Engineer: The target is a bacterial mannose-6-phosphate isomerase of the cupin superfamily. Where does our nanobody sit?

Analyst: On a site made mostly of loops, mixing acidic and nonpolar side chains. Every structure and binding change here is computed by a model, not measured.

Engineer: The target sequence is: MSEAVVSPVQRVRTVPKPWGHEEIFALVEGRFCGKTLHVKAGHSLSLQYHEVKEEVIAVQSGNALVEVGPDATALTELRLGPGDSLHLPPGMVHRVTAIDDLVLLEASTTELDDVVRLEDRYGREGTSAP

The starting nanobody, numbered sequentially along the chain, is: QVQLQESGGGLEQPGGSLRLSCATSGVNVTINRVGWYRQAPGKQRELVATFFRLGRTNYADFVEGRFTISRDNAKNTVYLQMNGLRPEDTAVYYCHAIAKYPGSEYYNEYWGQGTQVTVSS

Structure prediction before any mutation:
């Protein structure tokens, strides 16, 4: 029989973003994904929800303003600091804003392309665009 | 353009039934969800039920199994079957959709005009 093979050690990949960067430290397709997000103070992630992807976010350091709700007109503001965790089930609209330099942990299912981005109300005057 | 046309509201007695309809028309769009919200006088608008693109449904706790949301793809229409009506269900019911035009990067929210449901006390 073949001997057991130890998986090779991998370096965590860093992905640059306009708001900072992310590190995908875990991806086992069809099972789980883990990321660390480094968000510069005052920056926001997109207003979005997921059809299937389920995630939990947690603050490792810094402070986040999280807008969360069933739709963009009914968002509740939550302030998350180190040690706080928030479950974001499928269909829940959310946006994360870094109050100060933020390190956010994310654990999720692996549907990485499952993003429904909503148009920002400031730049679109509430209209849809082709 | 995405347009939502509600119908089926009206006056009913406690314990009665109504079926609300929301027809989506006008454009070749990707609809991610269609749902119903309601707003009673002096209260905030609240979610009643949602029908997601892949068939999953969600209901507010106050529905207590009395309402059923369904979709007829042939008519591009989502229904809210309302049974066991109570005076507390009196509100304007709004259809809500999240949809995207072909080629757009973003989804947008669309609301109907609302249809009045009145349950006598």
């Amino acid at each position: 029989m073949s001997e057991a093979v130890v998986s090779p050690v991998q370096r965590v990949r860093t992905v640059p973003k306009p708001w900072g960067h992310e590190e995908i430290f875990a991806l086992v397709e069809g099972r789980f994904c883990g990321k660390t997000l480094h968000v510069k103070a005052g920056h926001s992630l997109s207003l979005q929800y997921h059809e299937v992807k389920e995630e939990v976010i947690a603050v490792q350091s810094g402070n986040a303003l999280v807008e969360v709700g069933p739709d963009a007109t009914a968002l509740t503001e939550l302030r998350l600091g180190p040690g706080d965790s928030l479950h974001l089930p499928p269909g829940m609209v959310h946006r994360v804003t870094a109050i100060d330099d933020l390190v956010l942990l994310e654990a999720s299912t692996t549907e990485l392309d499952d993003v429904v981005r909503l148009e920002d109300r400031y730049g679109r005057e509430g209209t849809s665009a082709p | 353009q995405v347009q939502l046309q509600e119908s089926g509201g009206g006056l009913e007695q406690p314990g009665g039934s109504l079926r609300l309809s929301c027809a989506t028309s006008g454009v070749n769009v990707t609809i991610n969800r269609v749902g119903w919200y309601r707003q009673a006088p002096g209260k905030q608008r609240e979610l009643v039920a949602t029908f997601f693109r892949l068939g999953r449904t969600n209901y507010a706790d106050f529905v207590e199994g009395r309402f059923t949301i369904s979709r007829d793809n042939a008519k591009n229409t989502v229904y809210l079957q309302m049974n066991g009506l109570r005076p507390e269900d009196t509100a304007v019911y709004y259809c809500h959709a999240i949809a995207k035009y072909p080629g757009s990067e973003y989804y947008n929210e669309y609301w109907g005009q609302g249809t009045q449901v009145t349950v006598s006390s």

One mutant combines p.Phe52Leu, p.Leu54Glu and p.Glu109Val. In the binder's CDR2, Phe52 rests on target Gly91 and Leu54 has no lasting contact. CDR3's Glu109 hydrogen-bonds to target Ala72's backbone, near the like-charged Asp71. What happens?

Analyst: It is predicted to be very harmful, with no reliable pose. Removing the charge near Asp71 sounds attractive, but any benefit may be outweighed by losing the ring or the hydrogen bond.

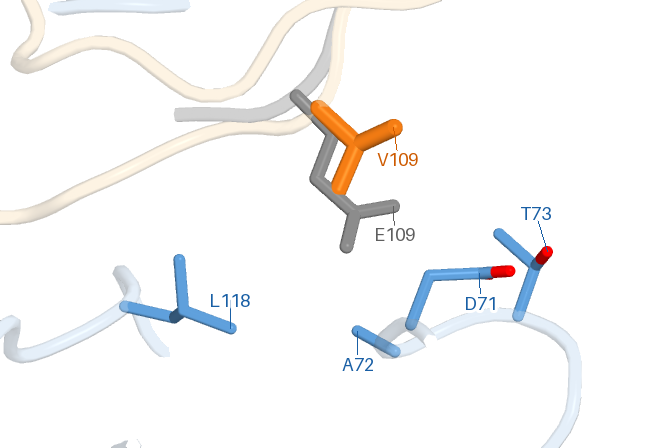
p.Glu109Val overlaid on the earlier pose near Asp71 and Ala72, with the old side chain gray, the new orange and target residues blue. These views use one predicted model apiece and draw its polar contacts as dashes; a bond that most other predictions lack is treated as absent in the text.

Engineer: What about p.Asn28Gly and p.Val29Ile in CDR1, with p.Leu54Val? None of the old residues holds the target steadily.

Analyst: This ranks higher and becomes the running best. Binder Val54 lies against target Glu51 and Val52, and binder Arg56 gains contact with target Pro90. A shorter side chain may let CDR2 settle closer, though the CDR1 swaps could contribute without touching the target.

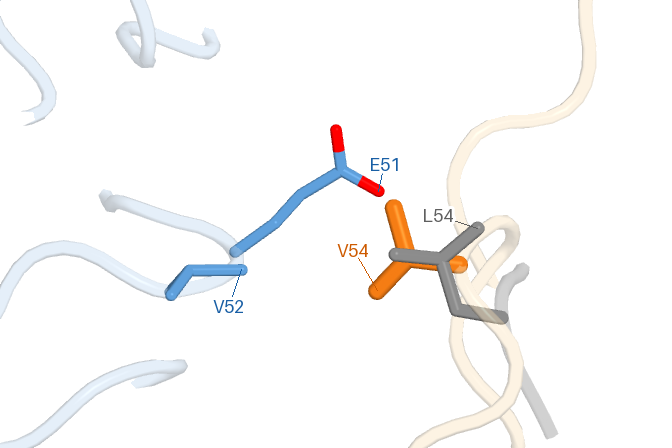
p.Leu54Val beside target Glu51 and Val52.

Engineer: And p.Arg33Lys, p.Ile98Val and p.Tyr106Glu? CDR1's Arg33 leans on target Tyr49 and hydrogen-bonds to the Pro70 and Gly91 backbones. In CDR3, Ile98 touches target Tyr49 and Leu118, while Tyr106 covers Arg117 through Glu119.

Analyst: It ranks far lower, and the placement becomes uncertain. Lysine may fail to bridge two backbone sites as arginine does, and glutamate could repel target Glu119. Blame cannot be pinned on one swap.

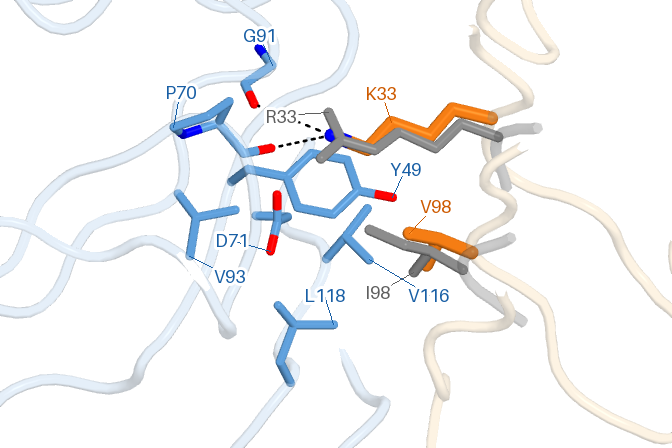
p.Arg33Lys and p.Ile98Val with target Tyr49, Pro70, Gly91 and Leu118.

Engineer: Take p.Phe52Asn, p.Arg56Leu and p.Glu109Asn. Phe52 now touches target Tyr49 and Gly91, CDR2's Arg56 bonds to target Glu51's backbone, and Glu109 holds target Ala72.

Analyst: The prediction is strongly deleterious, without a dependable pose. Losing both an aromatic surface and arginine's hydrogen-bond donors plausibly loosens CDR2.

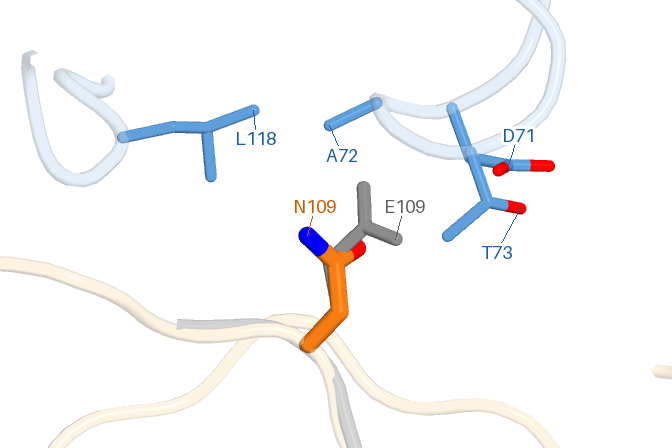
p.Glu109Asn overlaid on the earlier pose near target Asp71 and Ala72.

Engineer: How does p.Val54Asn fare alone? The valine rests against target Glu51 and Val52.

Analyst: It ranks lower. Asparagine only grazes those residues. It is similar in size but polar, suggesting that this spot favors compact nonpolar packing.

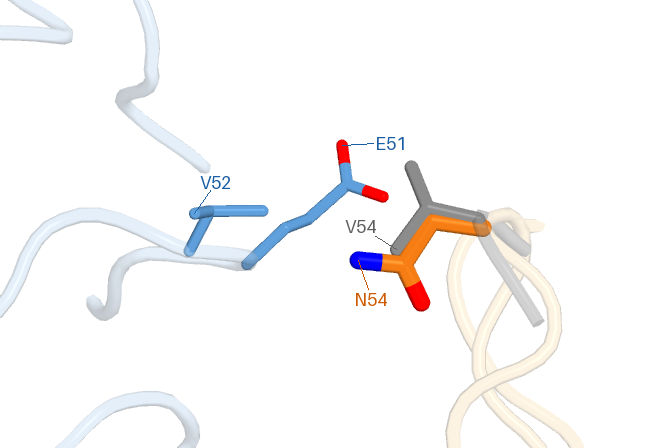
p.Val54Asn beside target Glu51 and Val52.

Engineer: Consider p.Val54Pro, p.Arg56His and p.Asn108Gln. Val54 and Arg56 both meet target Glu51, and CDR3's Asn108 hydrogen-bonds to target Glu119.

Analyst: Together they are predicted to be very harmful, leaving no trustworthy arrangement. Proline may distort CDR2, histidine lacks arginine's reach, and glutamine's extra carbon could misplace the amide.

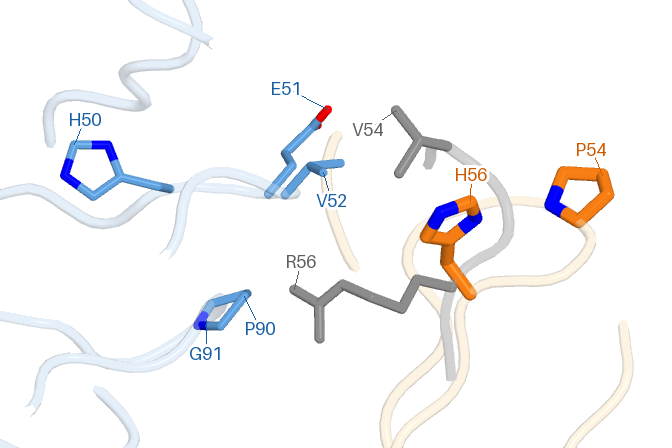
p.Arg56His and p.Val54Pro near target Glu51, Val52 and Pro90.

Engineer: What of p.Arg56Phe, p.Glu105Ser and p.Asn108Pro? Arg56 and Asn108 bond to target Glu51 and Glu119, respectively; CDR3's Glu105 has no steady partner.

Analyst: This mutant ranks far below the running best, and its pose is unreliable. Neither phenylalanine nor proline can donate a side-chain hydrogen bond, so two anchors probably disappear.

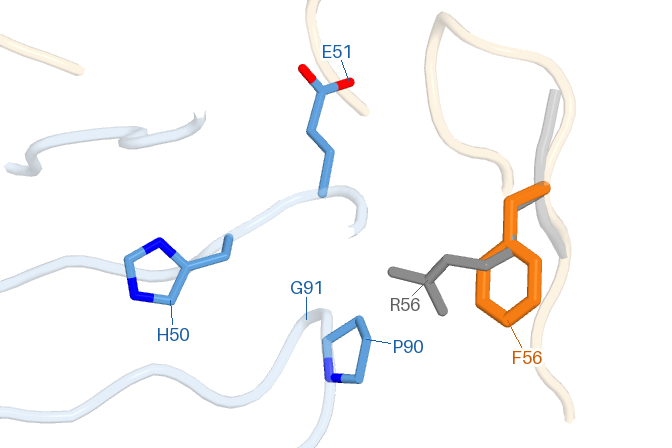
p.Arg56Phe overlaid on the earlier pose near target Glu51 and Pro90.

Engineer: Suppose we combine p.Arg33Gly, p.Arg53Asn and p.Asn108Ser. Arg33 bridges target Pro70 and Gly91, CDR2's Arg53 forms a salt bridge with target Glu51, and Asn108 bonds to target Glu119.

Analyst: That is predicted to be highly deleterious, and no convincing complex emerges. Removing two positive charges and their long, hydrogen-bonding side chains is probably costly at such an acidic site.

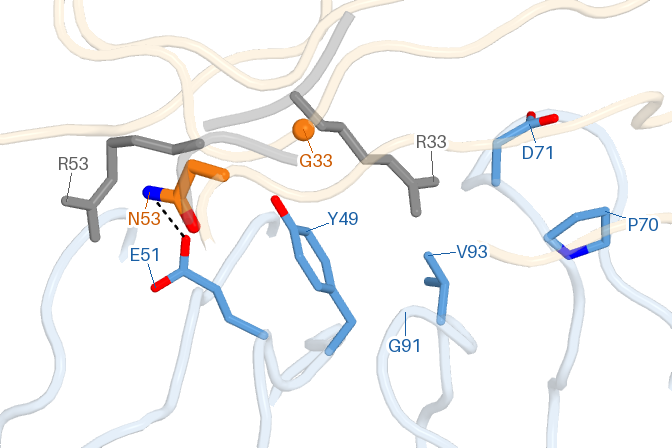
p.Arg33Gly and p.Arg53Asn with target Tyr49, Glu51, Pro70 and Gly91.

Engineer: And p.Ile98Val, p.Glu105Asn and p.Tyr106Met? Ile98 and Tyr106 both touch target Leu118, while Glu105 makes no regular contact.

Analyst: It ranks much lower, with the binding position unresolved. Flexible methionine may be a poor substitute for a flat ring along target Arg117 through Glu119, although the other swaps could matter.

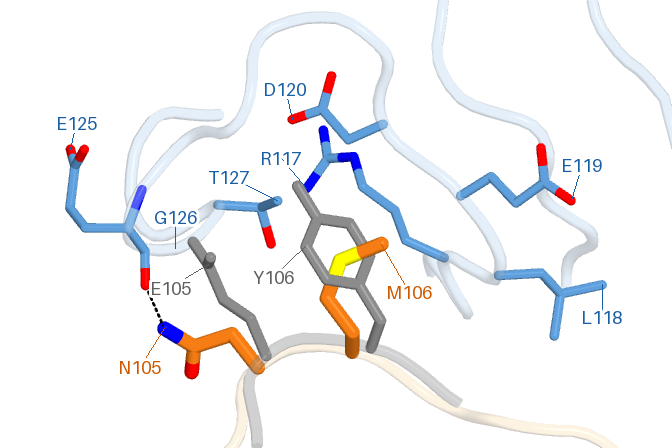
p.Tyr106Met and p.Glu105Asn near target Arg117, Leu118 and Glu119.

Engineer: What about p.Asn32Asp, p.Tyr106Ile and p.Glu109His? CDR1's Asn32 hydrogen-bonds to target Tyr49 and Glu51. Tyr106 lies along target Arg117 through Glu119, and Glu109 meets Ala72.

Analyst: The set is predicted to be severely harmful, and the pose is in doubt. Aspartate would replace a hydrogen-bond donor with a negative charge beside target Glu51. Losing the Tyr106 ring may add to that.

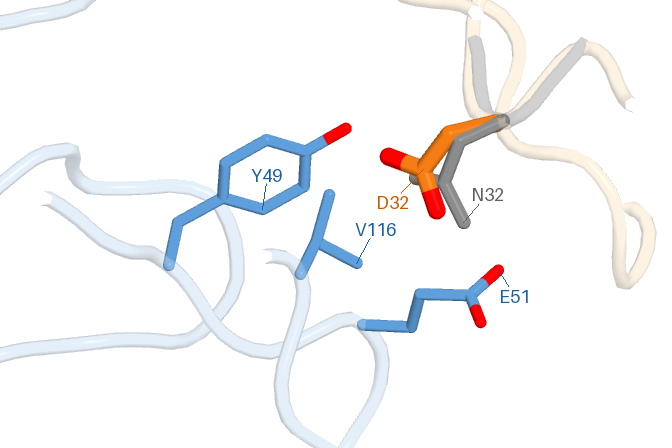
p.Asn32Asp overlaid on the earlier pose near target Tyr49, Glu51 and Val116.

Engineer: How about p.Ile29Val, p.Val54Ala and p.Glu109Tyr? Ile29 has no stable contact, Val54 touches target Glu51 and Val52, and Glu109 bonds to target Ala72.

Analyst: It ranks lower. Binder Tyr109 reaches target Ala72, Leu118 and Tyr122, with a backbone bond to Gly126. Binder Ala54 and Arg53 make backbone bonds to target Glu51. But Arg53's salt bridge and Asn108's hydrogen bond vanish, along with valine's packing, and those losses seem to outweigh the gains.

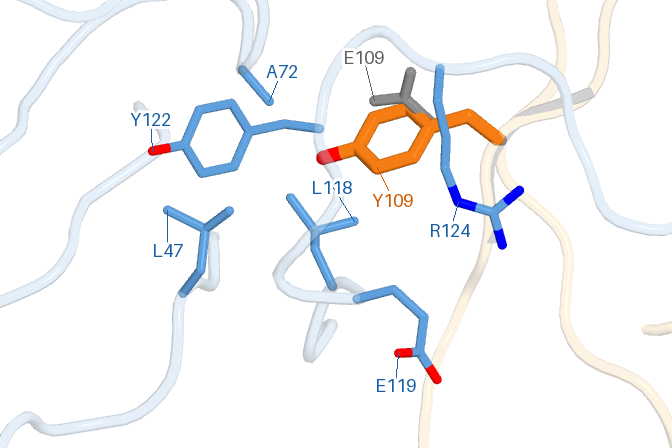
p.Glu109Tyr near target Ala72, Leu118 and Tyr122, with the old binder overlaid on the new pose.

Engineer: What does p.Phe52Tyr do by itself? The ring sits against target Tyr49 and Gly91.

Analyst: It is predicted to be beneficial and becomes the running best. Tyrosine keeps both contacts and adds target Glu51. Binder Arg53 and Val54 gain backbone bonds to Glu51, and binder Glu109 gains one to target Arg121. The added hydroxyl may seat CDR2 better, though it shows no hydrogen bond of its own.

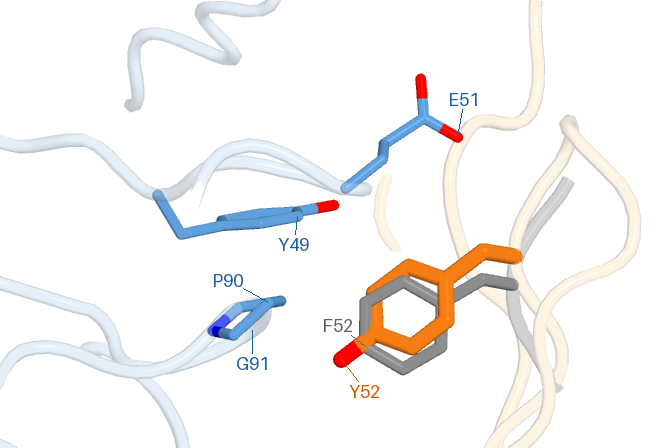
p.Phe52Tyr among target Tyr49, Glu51, Pro90 and Gly91.

Engineer: Then take p.Tyr52Phe, p.Asn108Asp and p.Glu109Ser. Tyr52 touches target Tyr49, Glu51 and Gly91; Asn108 bonds to target Glu119; Glu109 bonds to target Ala72 and Arg121.

Analyst: This ranks far lower. Binder Phe52 retains only Gly91, the Arg53 and Val54 backbone bonds go, and Ser109 holds nothing steadily. Binder Asp108 gains a salt bridge to target Arg121 but sits near Glu119, where repulsion probably offsets it.

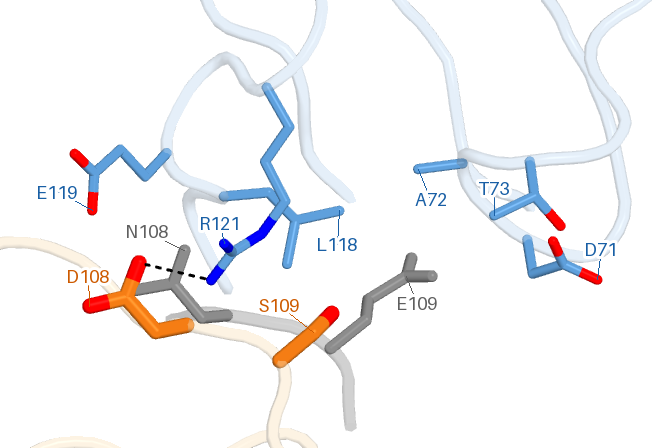
p.Glu109Ser and p.Asn108Asp near target Asp71, Ala72, Glu119 and Arg121.

Engineer: And p.Ile98Val, p.Pro102Arg and p.Ser104Arg, all in CDR3? Ile98 touches target Tyr49 and Leu118; the other two have no persistent contacts.

Analyst: The combination is predicted to be helpful, making it the running best. Val98 keeps only Tyr49, and neither arginine finds a steady partner, so contacts don't explain the gain. Longer-range attraction to the acidic site is possible. Valine is tolerated here, which points suspicion at its companions in the earlier mutants.

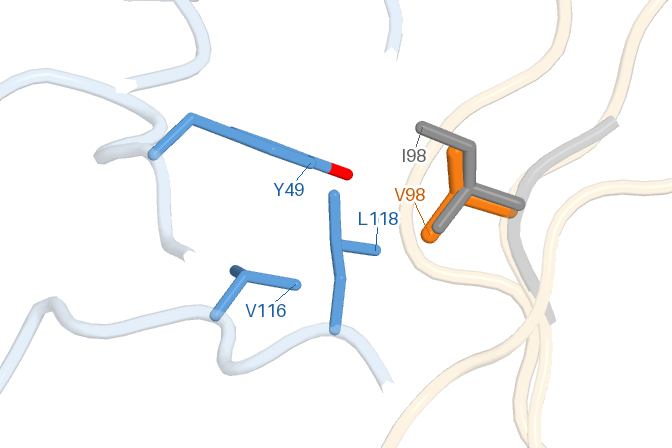
p.Ile98Val with target Tyr49, Val116 and Leu118.

Engineer: What about p.Asn32Leu, p.Arg56Phe and p.Asn108Tyr? Asn32 hydrogen-bonds to target Tyr49 and Glu51, Arg56 to the Glu51 backbone, and Asn108 to Glu119.

Analyst: It is predicted to be strongly deleterious, with no credible pose. Greasier side chains probably cannot replace those three polar anchors.

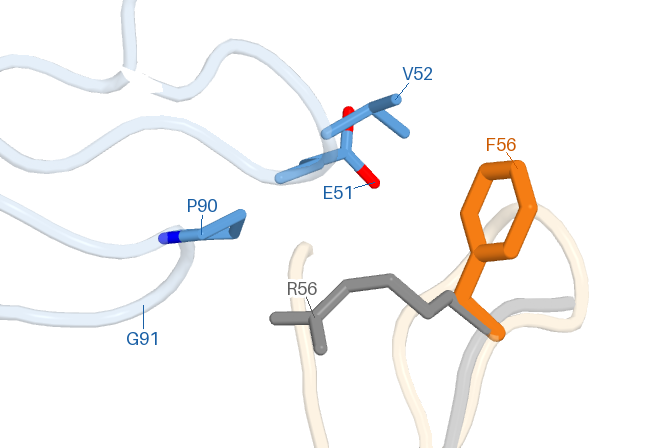
p.Arg56Phe overlaid on the earlier pose near target Glu51, Val52 and Pro90.

Engineer: Which design comes out best overall?

Analyst: The one carrying p.Asn28Gly, p.Val29Ile, p.Phe52Tyr, p.Leu54Val, p.Ile98Val, p.Pro102Arg and p.Ser104Arg. It ranks far higher than the start, with a confidently predicted interface.

Its sequence is: QVQLQESGGGLEQPGGSLRLSCATSGVGITINRVGWYRQAPGKQRELVATFYRVGRTNYADFVEGRFTISRDNAKNTVYLQMNGLRPEDTAVYYCHAVAKYRGREYYNEYWGQGTQVTVSS

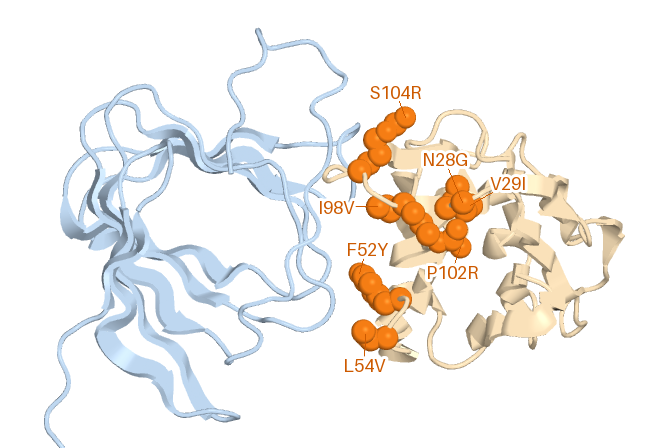
The final complex, with the target pale blue, the binder pale orange and side chains differing from the start as orange spheres.

Engineer: So what does this target want from a binder?

Analyst: The predictions favor surrounding target Tyr49 and Glu51. On the binder, that means an amide at 32, arginines at 33, 53 and 56, tyrosine at 52, and compact nonpolar side chains at 54 and 98. Single swaps support the choices at 52 and 54; the rest are inferred from contacts and combined swaps.

Along target Val116 through Glu119, they favor keeping binder Tyr106's ring, Tyr107's backbone pairing and Asn108's amide. Around target Asp71 and Ala72, binder Tyr37, Trp111 and Glu109 complete the interface. Despite its charge, every mutant replacing Glu109 ranks lower, though always alongside other swaps.

The predictions argue against acids facing target Glu51 or Glu119, against losing the rings at binder 52 and 106, and against trading established hydrogen bonds for hydrophobic bulk.